# Reshaping a nanobody against a calcium-binding protein

Our target is a calcium-binding protein from Gammaproteobacteria.

Target sequence: NDTLRGGVYGDTYRFNLGDGHDVITDITNSNSTSYRDILQFGGTADFDEEDLWFSREGDDLQITIAGTNDQITVNDWYTSSNNQIEEISIGSSVLFNTKVEQLVSAMASYDVPNGEGNVIPQDVKEELQPVIANTWQAA

Starting nanobody, numbered sequentially rather than by an antibody scheme: QVQLVESGGGLVQPGGSLRLSCAASRSTISKYTVGWYRQAPGKERESVASHSRYGSINYADSVKGRFTISRDNAKNTVYLQMNSLKPEDTAVYYCTTRPGGTRERSWGQGTQVTVSS

In silico complex, binder last:
């Protein structure tokens, strides 16, 4: 459980299965593509983009690895685009900040699947398939 | 559940190549993340590569740049192309599938890869 603080230049934040609950705060984005912040999930055979659950908590973005207690919170994501991480990646796939709200909106109809044994039901996975396919793209 | 059968293992010299295949039956792999694990004698089984149903690919650091996972959903088959093989790649290689969002896996019986001069 760590608090990660950003600088005024692009940073890479790494989050792996087993990392617990981490918080990213004090993100300062420029409008330059040369200073992009990146959140990199250390994907393994044990999880991929279908296991990442996106939710809003107040002004913050929360990303939960389904069926675990592992969660990363990006503070103040919703207060300004300057507080957003521009790229979220897992394996060879990337999700840009401009696409995150599609996932959050689609997932808002369901309970966050945190905790051991709290798997995503198969019918929910199939309902989410189009939005997952339309948001994540090859890096 | 899905049944997995690996093939393509064998003995190869260092620097050589092998292509492993994994034929699936009793269910289509299109709904699953597919992958390869390996287990060397006396060691724990470890992840080698995975390929999500949406196209995301992951590799263990030790095989990046040398191994390539692919899948052919129409043929219900998973592949692992292994190039530039090293003695430390010697292991039984297992094909595996899982539904996304779960940790439950189906496993094949494994195929032996031996890299020795």
């Amino acid at each position: 459980n760590d608090t990660l603080r950003g600088g005024v230049y692009g940073d890479t934040y790494r989050f792996n299965l087993g990392d617990g609950h981490d918080v990213i705060t004090d993100i300062t984005n420029s409008n330059s593509t040369s200073y992009r912040d990146i959140l990199q999930f250390g994907g393994t055979a044990d999880f991929d983009e279908e296991d990442l659950w996106f939710s809003r908590e107040g002004d913050d973005l929360q990303i939960t690895i389904a069926g675990t207690n592992d969660q990363i919170t990006v503070n103040d994501w919703y207060t300004s685009s300057n507080n957003q991480i521009e790229e979220i990646s897992i394996g060879s796939s990337v999700l840009f900040n401009t696409k995150v709200e599609q996932l959050v909106s689609a997932m808002a109809s369901y309970d966050v699947p945190n905790g051991e044994g709290n798997v995503i039901p198969q019918d929910v996975k199939e309902e989410l398939q189009p939005v997952i396919a339309n948001t994540w793209q090859a890096a | 559940q899905v049944q997995l059968v690996e093939s393509g293992g064998g003995l190869v010299q260092p620097g050589g190549s092998l292509r492993l295949s994994c034929a699936a039956s009793r269910s289509t792999i299109s709904k699953y993340t597919v992958g390869w694990y390996r287990q060397a004698p006396g060691k724990e089984r470890e992840s080698v590569a995975s390929h999500s149903r949406y196209g995301s690919i992951n590799y263990a650091d030790s095989v990046k740049g040398r191994f390539t996972i692919s899948r052919d959903n129409a043929k219900n088959t998973v592949y692992l192309q292994m190039n530039s093989l090293k003695p430390e790649d010697t292991a039984v290689y297992y094909c595996t599938t899982r539904p996304g969002g779960t940790r439950e896996r189906s496993w094949g019986q494994g195929t032996q890869v031996t890299v020795s001069s």

None of these binders has been made or tested, so every structure and binding effect is a prediction.

## Y54→W/R98→S

Assuming the binder acquires Y54→W/R98→S, its complex with the target is predicted to be far less stable. In our template, the starting design, Y54 of CDR2 lies against target E49, E50, Q129, I132 and A133. R98 of CDR3 forms salt bridges with target D48 and D51 and hydrogen bonds to the backbone of A45 and D46. Tryptophan needs more room, and serine lacks arginine's charge and reach. The variant has no reliable docked position, and either change could be responsible.

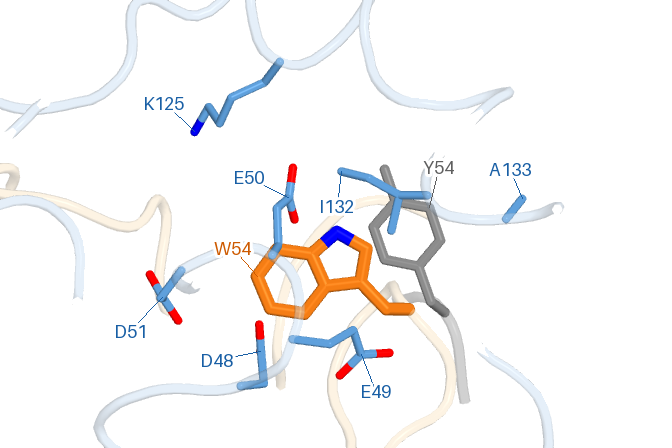
Y54→W on the earlier design's pose near target E49, E50, I132 and A133, with the old side chain gray, the new one orange and target residues blue. Only one of the repeated predictions is pictured each time, with dashes for its possible hydrogen bonds; the discussion ignores those that don't recur across predictions.

## S56→Q/N58→Y

The complex bearing S56→Q/N58→Y is likely much looser than the template's. Both residues sit in CDR2, where S56 hydrogen bonds to the backbone of target I90, while N58 bonds to that of G91 and touches G43. Larger side chains may not fit so close to the target's main chain, but with no dependable model of the complex, we cannot say which one matters.

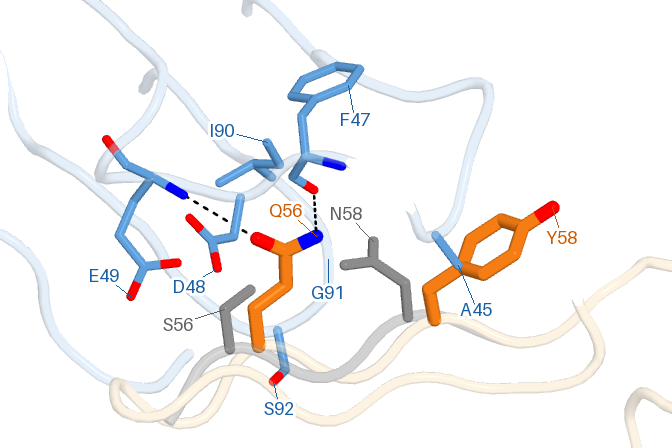
S56→Q/N58→Y beside target E49, I90, G91 and S92.

## S52→V

For S52→V, the prediction is binding much weaker than the template's. Binder S52, in CDR2, rests on target D48 and hydrogen bonds to E49. Valine replaces the hydroxyl with a branched, nonpolar group, and no convincing arrangement emerges. Presumably this acidic spot needs a hydrogen-bond donor, a very small residue, or both.

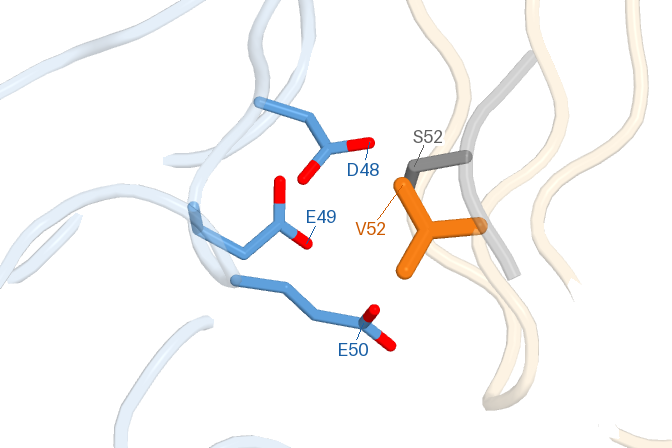
S52→V beside target D48, E49 and E50.

## S56→N

Once S56→N is introduced, the nanobody is expected to bind about as tightly as before. Asparagine keeps serine's bond to the backbone of target I90, adds bonds to E49 and the backbone of S92 and S93, and rests against E49 and S93. Elsewhere, binder R53 loses its hydrogen bond to target Q129, and binder R103 its bond to the backbone of target D46. Gains and losses may cancel, and we keep the template.

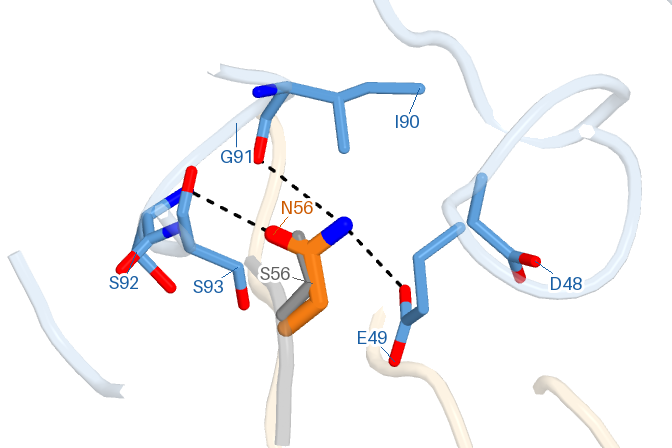
S56→N among target E49, I90, S92 and S93.

## R53→N

With R53→N in place, predicted binding is far weaker than the template's. This CDR2 arginine forms salt bridges with target E50 and E126 and hydrogen bonds to Q129. Asparagine is neutral and much shorter, and the variant cannot be placed with confidence. A long, positive side chain spanning those glutamates appears to be important.

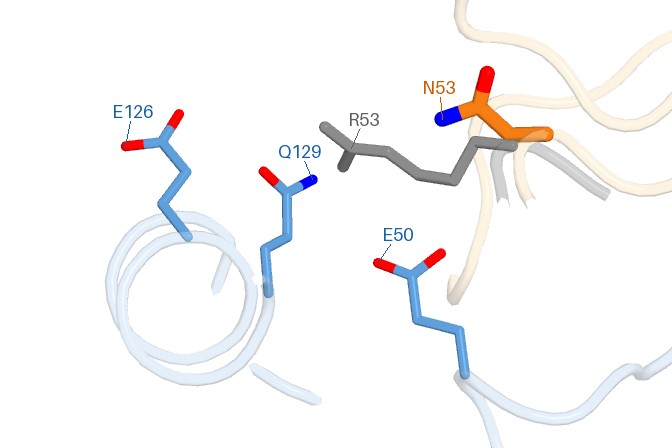
R53→N with target E50, E126 and Q129.

## S52→R

If the binder takes on S52→R, we expect a much less stable complex. A positive charge sounds attractive beside target D48 and E49, which the serine contacts, yet the modelling settles on no trustworthy fit. Taken with valine, this suggests that the position has little room, whatever the charge.

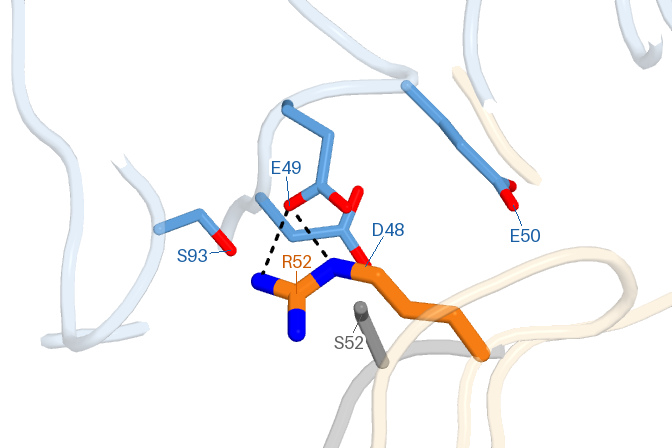
S52→R near target D48, E49, E50 and S93.

## S52→K/R53→N

The complex with S52→K/R53→N is likely far looser than with the template, and its geometry is uncertain. Lysine puts another long side chain where serine bonds to target E49, while asparagine gives up the salt bridges to target E50 and E126. R53→N is already costly alone, so we learn only that moving the charge one position along does not rescue it.

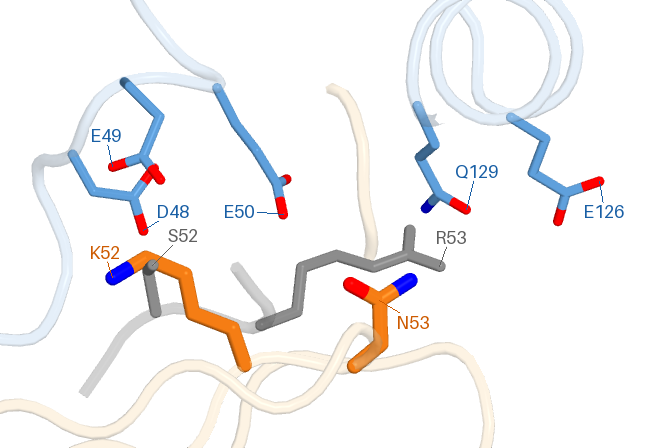
S52→K/R53→N near target D48, E49, E50 and E126.

## S50→D/R103→K

The computed verdict on S50→D/R103→K is a large loss of binding. Binder S50, in CDR2, touches target A45, and aspartate would bring negative charge toward an already acidic loop. Binder R103, in CDR3, pairs with target D51 and bonds to the backbone of D46 and A66. Lysine keeps the charge but lacks the broad guanidinium group suited to such bridging. Without a credible bound structure, both explanations remain open.

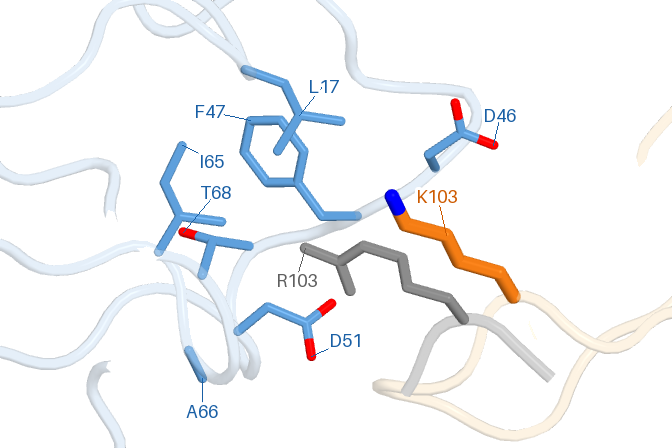
R103→K near target D46, D51 and A66.

## R98→L

Once it carries R98→L, the nanobody is predicted to be a much weaker binder, with no well-defined seat on the target. Leucine can neither pair with target D48 and D51 nor bond to the backbone of A45 and D46, so those polar interactions probably matter a great deal. Serine cannot supply the charge either, which means our first variant need not be blamed on its tryptophan.

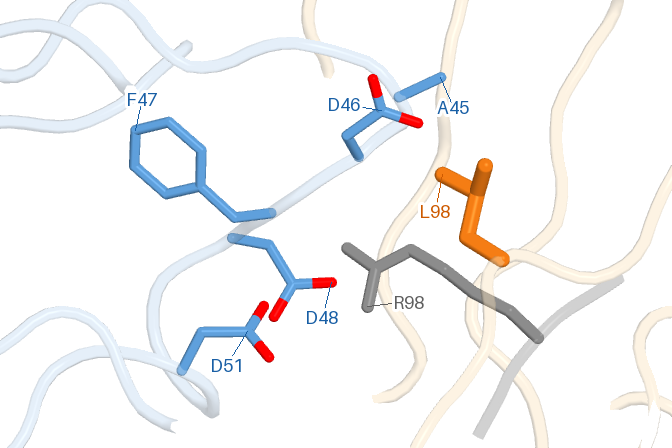
R98→L on the earlier design's pose, with target A45, D46, D48 and D51.

## S50→Y/G100→A

With S50→Y/G100→A, modelled binding is weaker than the template's. Tyrosine puts a large ring where serine touches target A45. In CDR3, G100 bonds to target K125 through its own backbone, and alanine could restrict the shape of that turn. The docking is too uncertain to tell whether crowding or stiffening is the cause.

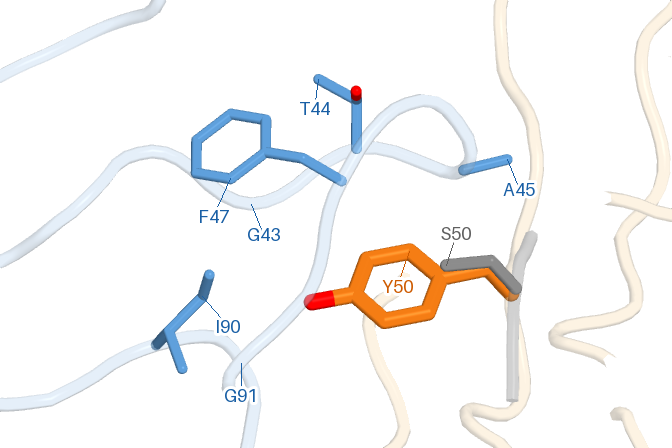
S50→Y near target G43, T44, A45 and F47.

## K31→T/Y54→F

Assuming the binder acquires K31→T/Y54→F, the complex should be more stable, by prediction. Position 31, in CDR1, makes no lasting target contact as either residue. Phenylalanine keeps tyrosine's packing against target E49, E50, Q129, I132 and A133, so the hydroxyl seems dispensable on this partly hydrophobic patch.

Binder S50 and G101 gain hydrogen bonds to the backbone of target T44 and I120, respectively, while binder R53 loses its bond to Q129. These shifts do not clearly explain the gain or assign it to either change. Both go into the new template.

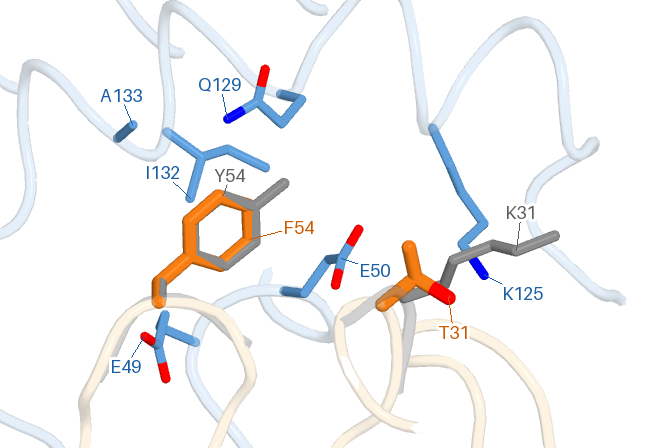
K31→T/Y54→F, with target E49, E50, Q129, I132 and A133 drawn.

## R105→Y

The complex bearing R105→Y is likely much tighter than the template's. This CDR3 arginine forms a salt bridge with target D46 and bonds to the backbone of A45. Tyrosine instead hydrogen bonds to D46 and packs against it.

The binder's framework adjusts too. Y37 moves its packing from target A45 to D46, while S47 moves its hydrogen bond from the backbone of A45 to that of D46 and now rests on A45. Binder S50 loses its bond to target T44. Enclosing D46 snugly may be worth more than another charge, especially with binder R98 and R103 nearby. This variant becomes our template.

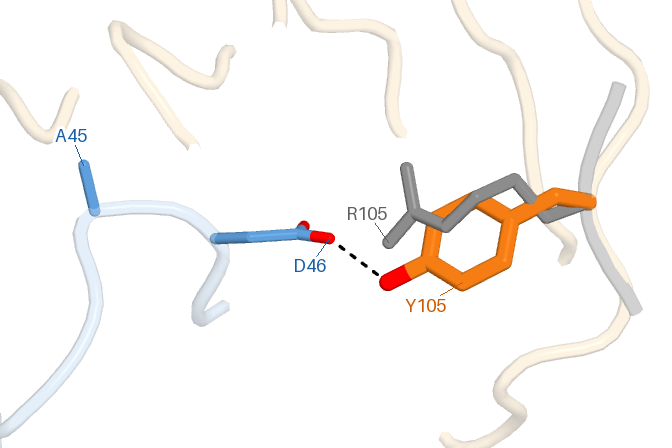
R105→Y beside target A45 and D46.

## I57→S/P99→D

For I57→S/P99→D, the prediction is stronger binding than the template's. Position 57, in CDR2, bonds to target S92 through its main chain, and serine preserves that. In CDR3, P99 only grazes target K125, whereas aspartate packs against it. Their opposite charges could help, although no salt bridge appears.

Binder S56 trades its bond to the backbone of target I90 for one to E49. Binder N58 now packs on target G91 instead of bonding to it, and binder R53 settles against target Q129. We cannot divide the credit, and both changes are carried forward.

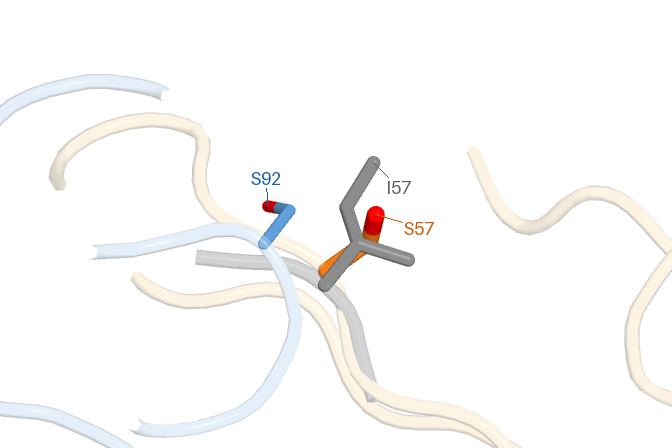
I57→S beside target S92.

## S57→T/N58→G

Once S57→T/N58→G is introduced, the nanobody is expected to bind far more weakly. Threonine keeps the main-chain bonds to target S92 and adds a further hydrogen bond to it. But binder N58, which by now packs on target A45 and G91 and bonds to the backbone of F47, gives way to a glycine that only brushes T44, A45 and G91.

Binder S47 loses its bond to target D46, and binder S56 switches from target E49 to I90 and S93. Binder D99 even exchanges its packing on target K125 for a salt bridge. The missing asparagine is the likelier cause, though it is not changed alone.

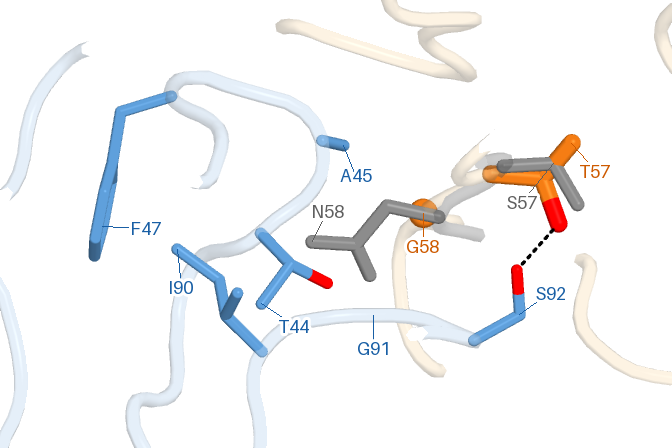
S57→T/N58→G near target A45, F47, G91 and S92.

## S56→T/G100→R

With S56→T/G100→R in place, computed binding is much weaker than the template's. The binder shifts on the target. Position 56 leaves target E49 to lie against Q129 and P130, and position 100 swaps its backbone bond to target K125 for a salt bridge with D48. Binder S47 and D99 lose their packing on target D46 and K125, respectively, and binder G101 loses its bond to target D51. The new salt bridge apparently cannot make up for the displacement, which either change might cause.

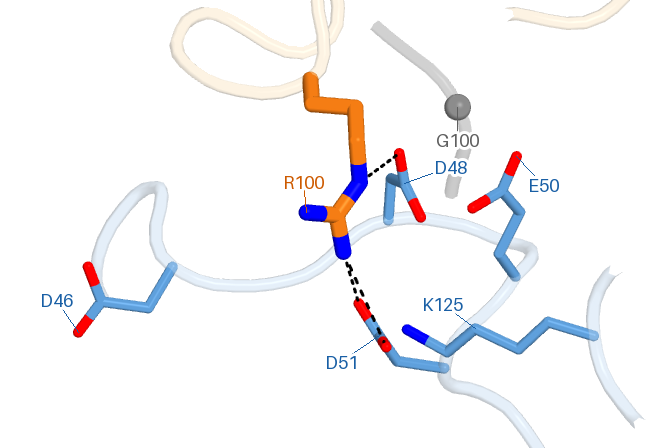
G100→R near target D48, D51 and K125, with the old binder laid onto the new pose.

## G101→R

If the binder acquires G101→R, we expect a far less stable complex. This CDR3 glycine hydrogen bonds to target D51 through its backbone, and with arginine there, no reliable binding mode is found. The loop probably needs glycine's small size or flexibility to approach so closely.

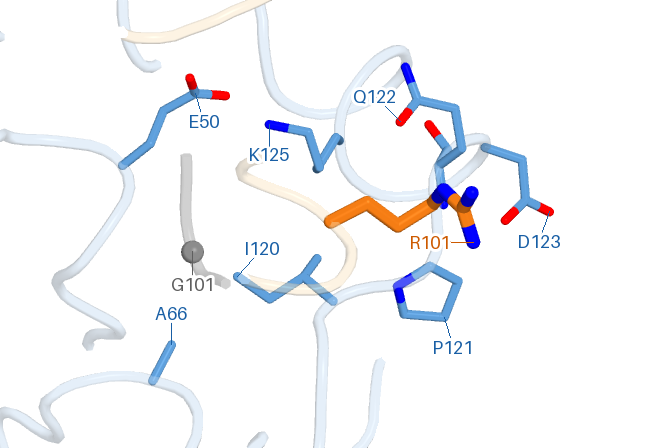
G101→R on the earlier design's pose, near target E50, I120, Q122 and K125.

## R53→K/N58→H

The complex bearing R53→K/N58→H is likely much looser than the template's, and its structure remains unresolved. Binder R53 bridges target E50 and E126 and rests on Q129, despite the like charge of K125 nearby. Lysine stays positive but may span those glutamates less well. Histidine may be too bulky where binder N58 meets target A45, F47 and G91. We cannot separate the two effects.

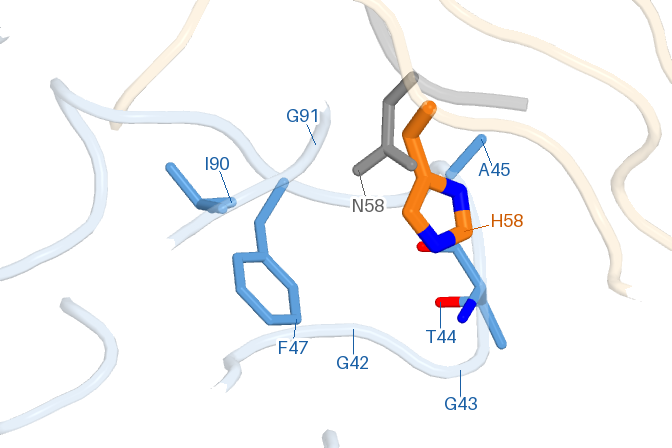
N58→H near target A45, F47, I90 and G91.

## What this target asks of a binder

The best design carries K31→T/Y54→F/I57→S/P99→D/R105→Y. It is predicted to bind far better than the starting nanobody, with a confidently modelled interface.

Final sequence: QVQLVESGGGLVQPGGSLRLSCAASRSTISTYTVGWYRQAPGKERESVASHSRFGSSNYADSVKGRFTISRDNAKNTVYLQMNSLKPEDTAVYYCTTRDGGTREYSWGQGTQVTVSS

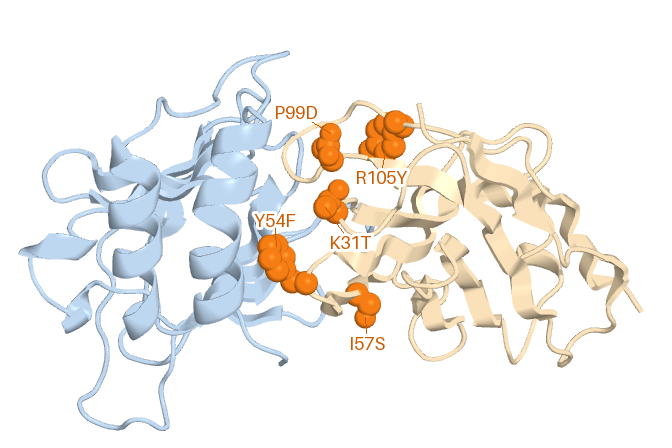
The whole final complex, with the target pale blue, the binder pale orange and side chains that differ from the start as orange spheres.

The predictions favor a binder that grips the target's acidic stretch from D46 to D51 with well-placed arginines. Binder R98 pairs with target D46, D48 and D51, and binder R53 with target E50 and E126, and replacing either one alone is costly. Binder R103 also pairs with D46 and D51, though it is never changed on its own.

They also favor aromatic rings at two binder positions. Tyrosine at 105, the clearest single gain, packs and hydrogen bonds against target D46 alongside binder Y37. Phenylalanine at 54 covers the patch around target I132 and A133.

Where the chains come close, the models prefer small or compact polar residues: serine at binder positions 50 and 52, serine or asparagine at 56, asparagine at 58, and glycine at 100 and 101. Binder 57 works through its backbone against target S92, and aspartate at binder 99 sits against target K125. Of these, only 52, 56 and 101 are probed singly.

What the predictions discourage is removing the anchoring arginines, adding bulk at 52 or 101, or introducing positive charge simply because the target is acidic. Here, a charged side chain seems to help only where it has room to fit.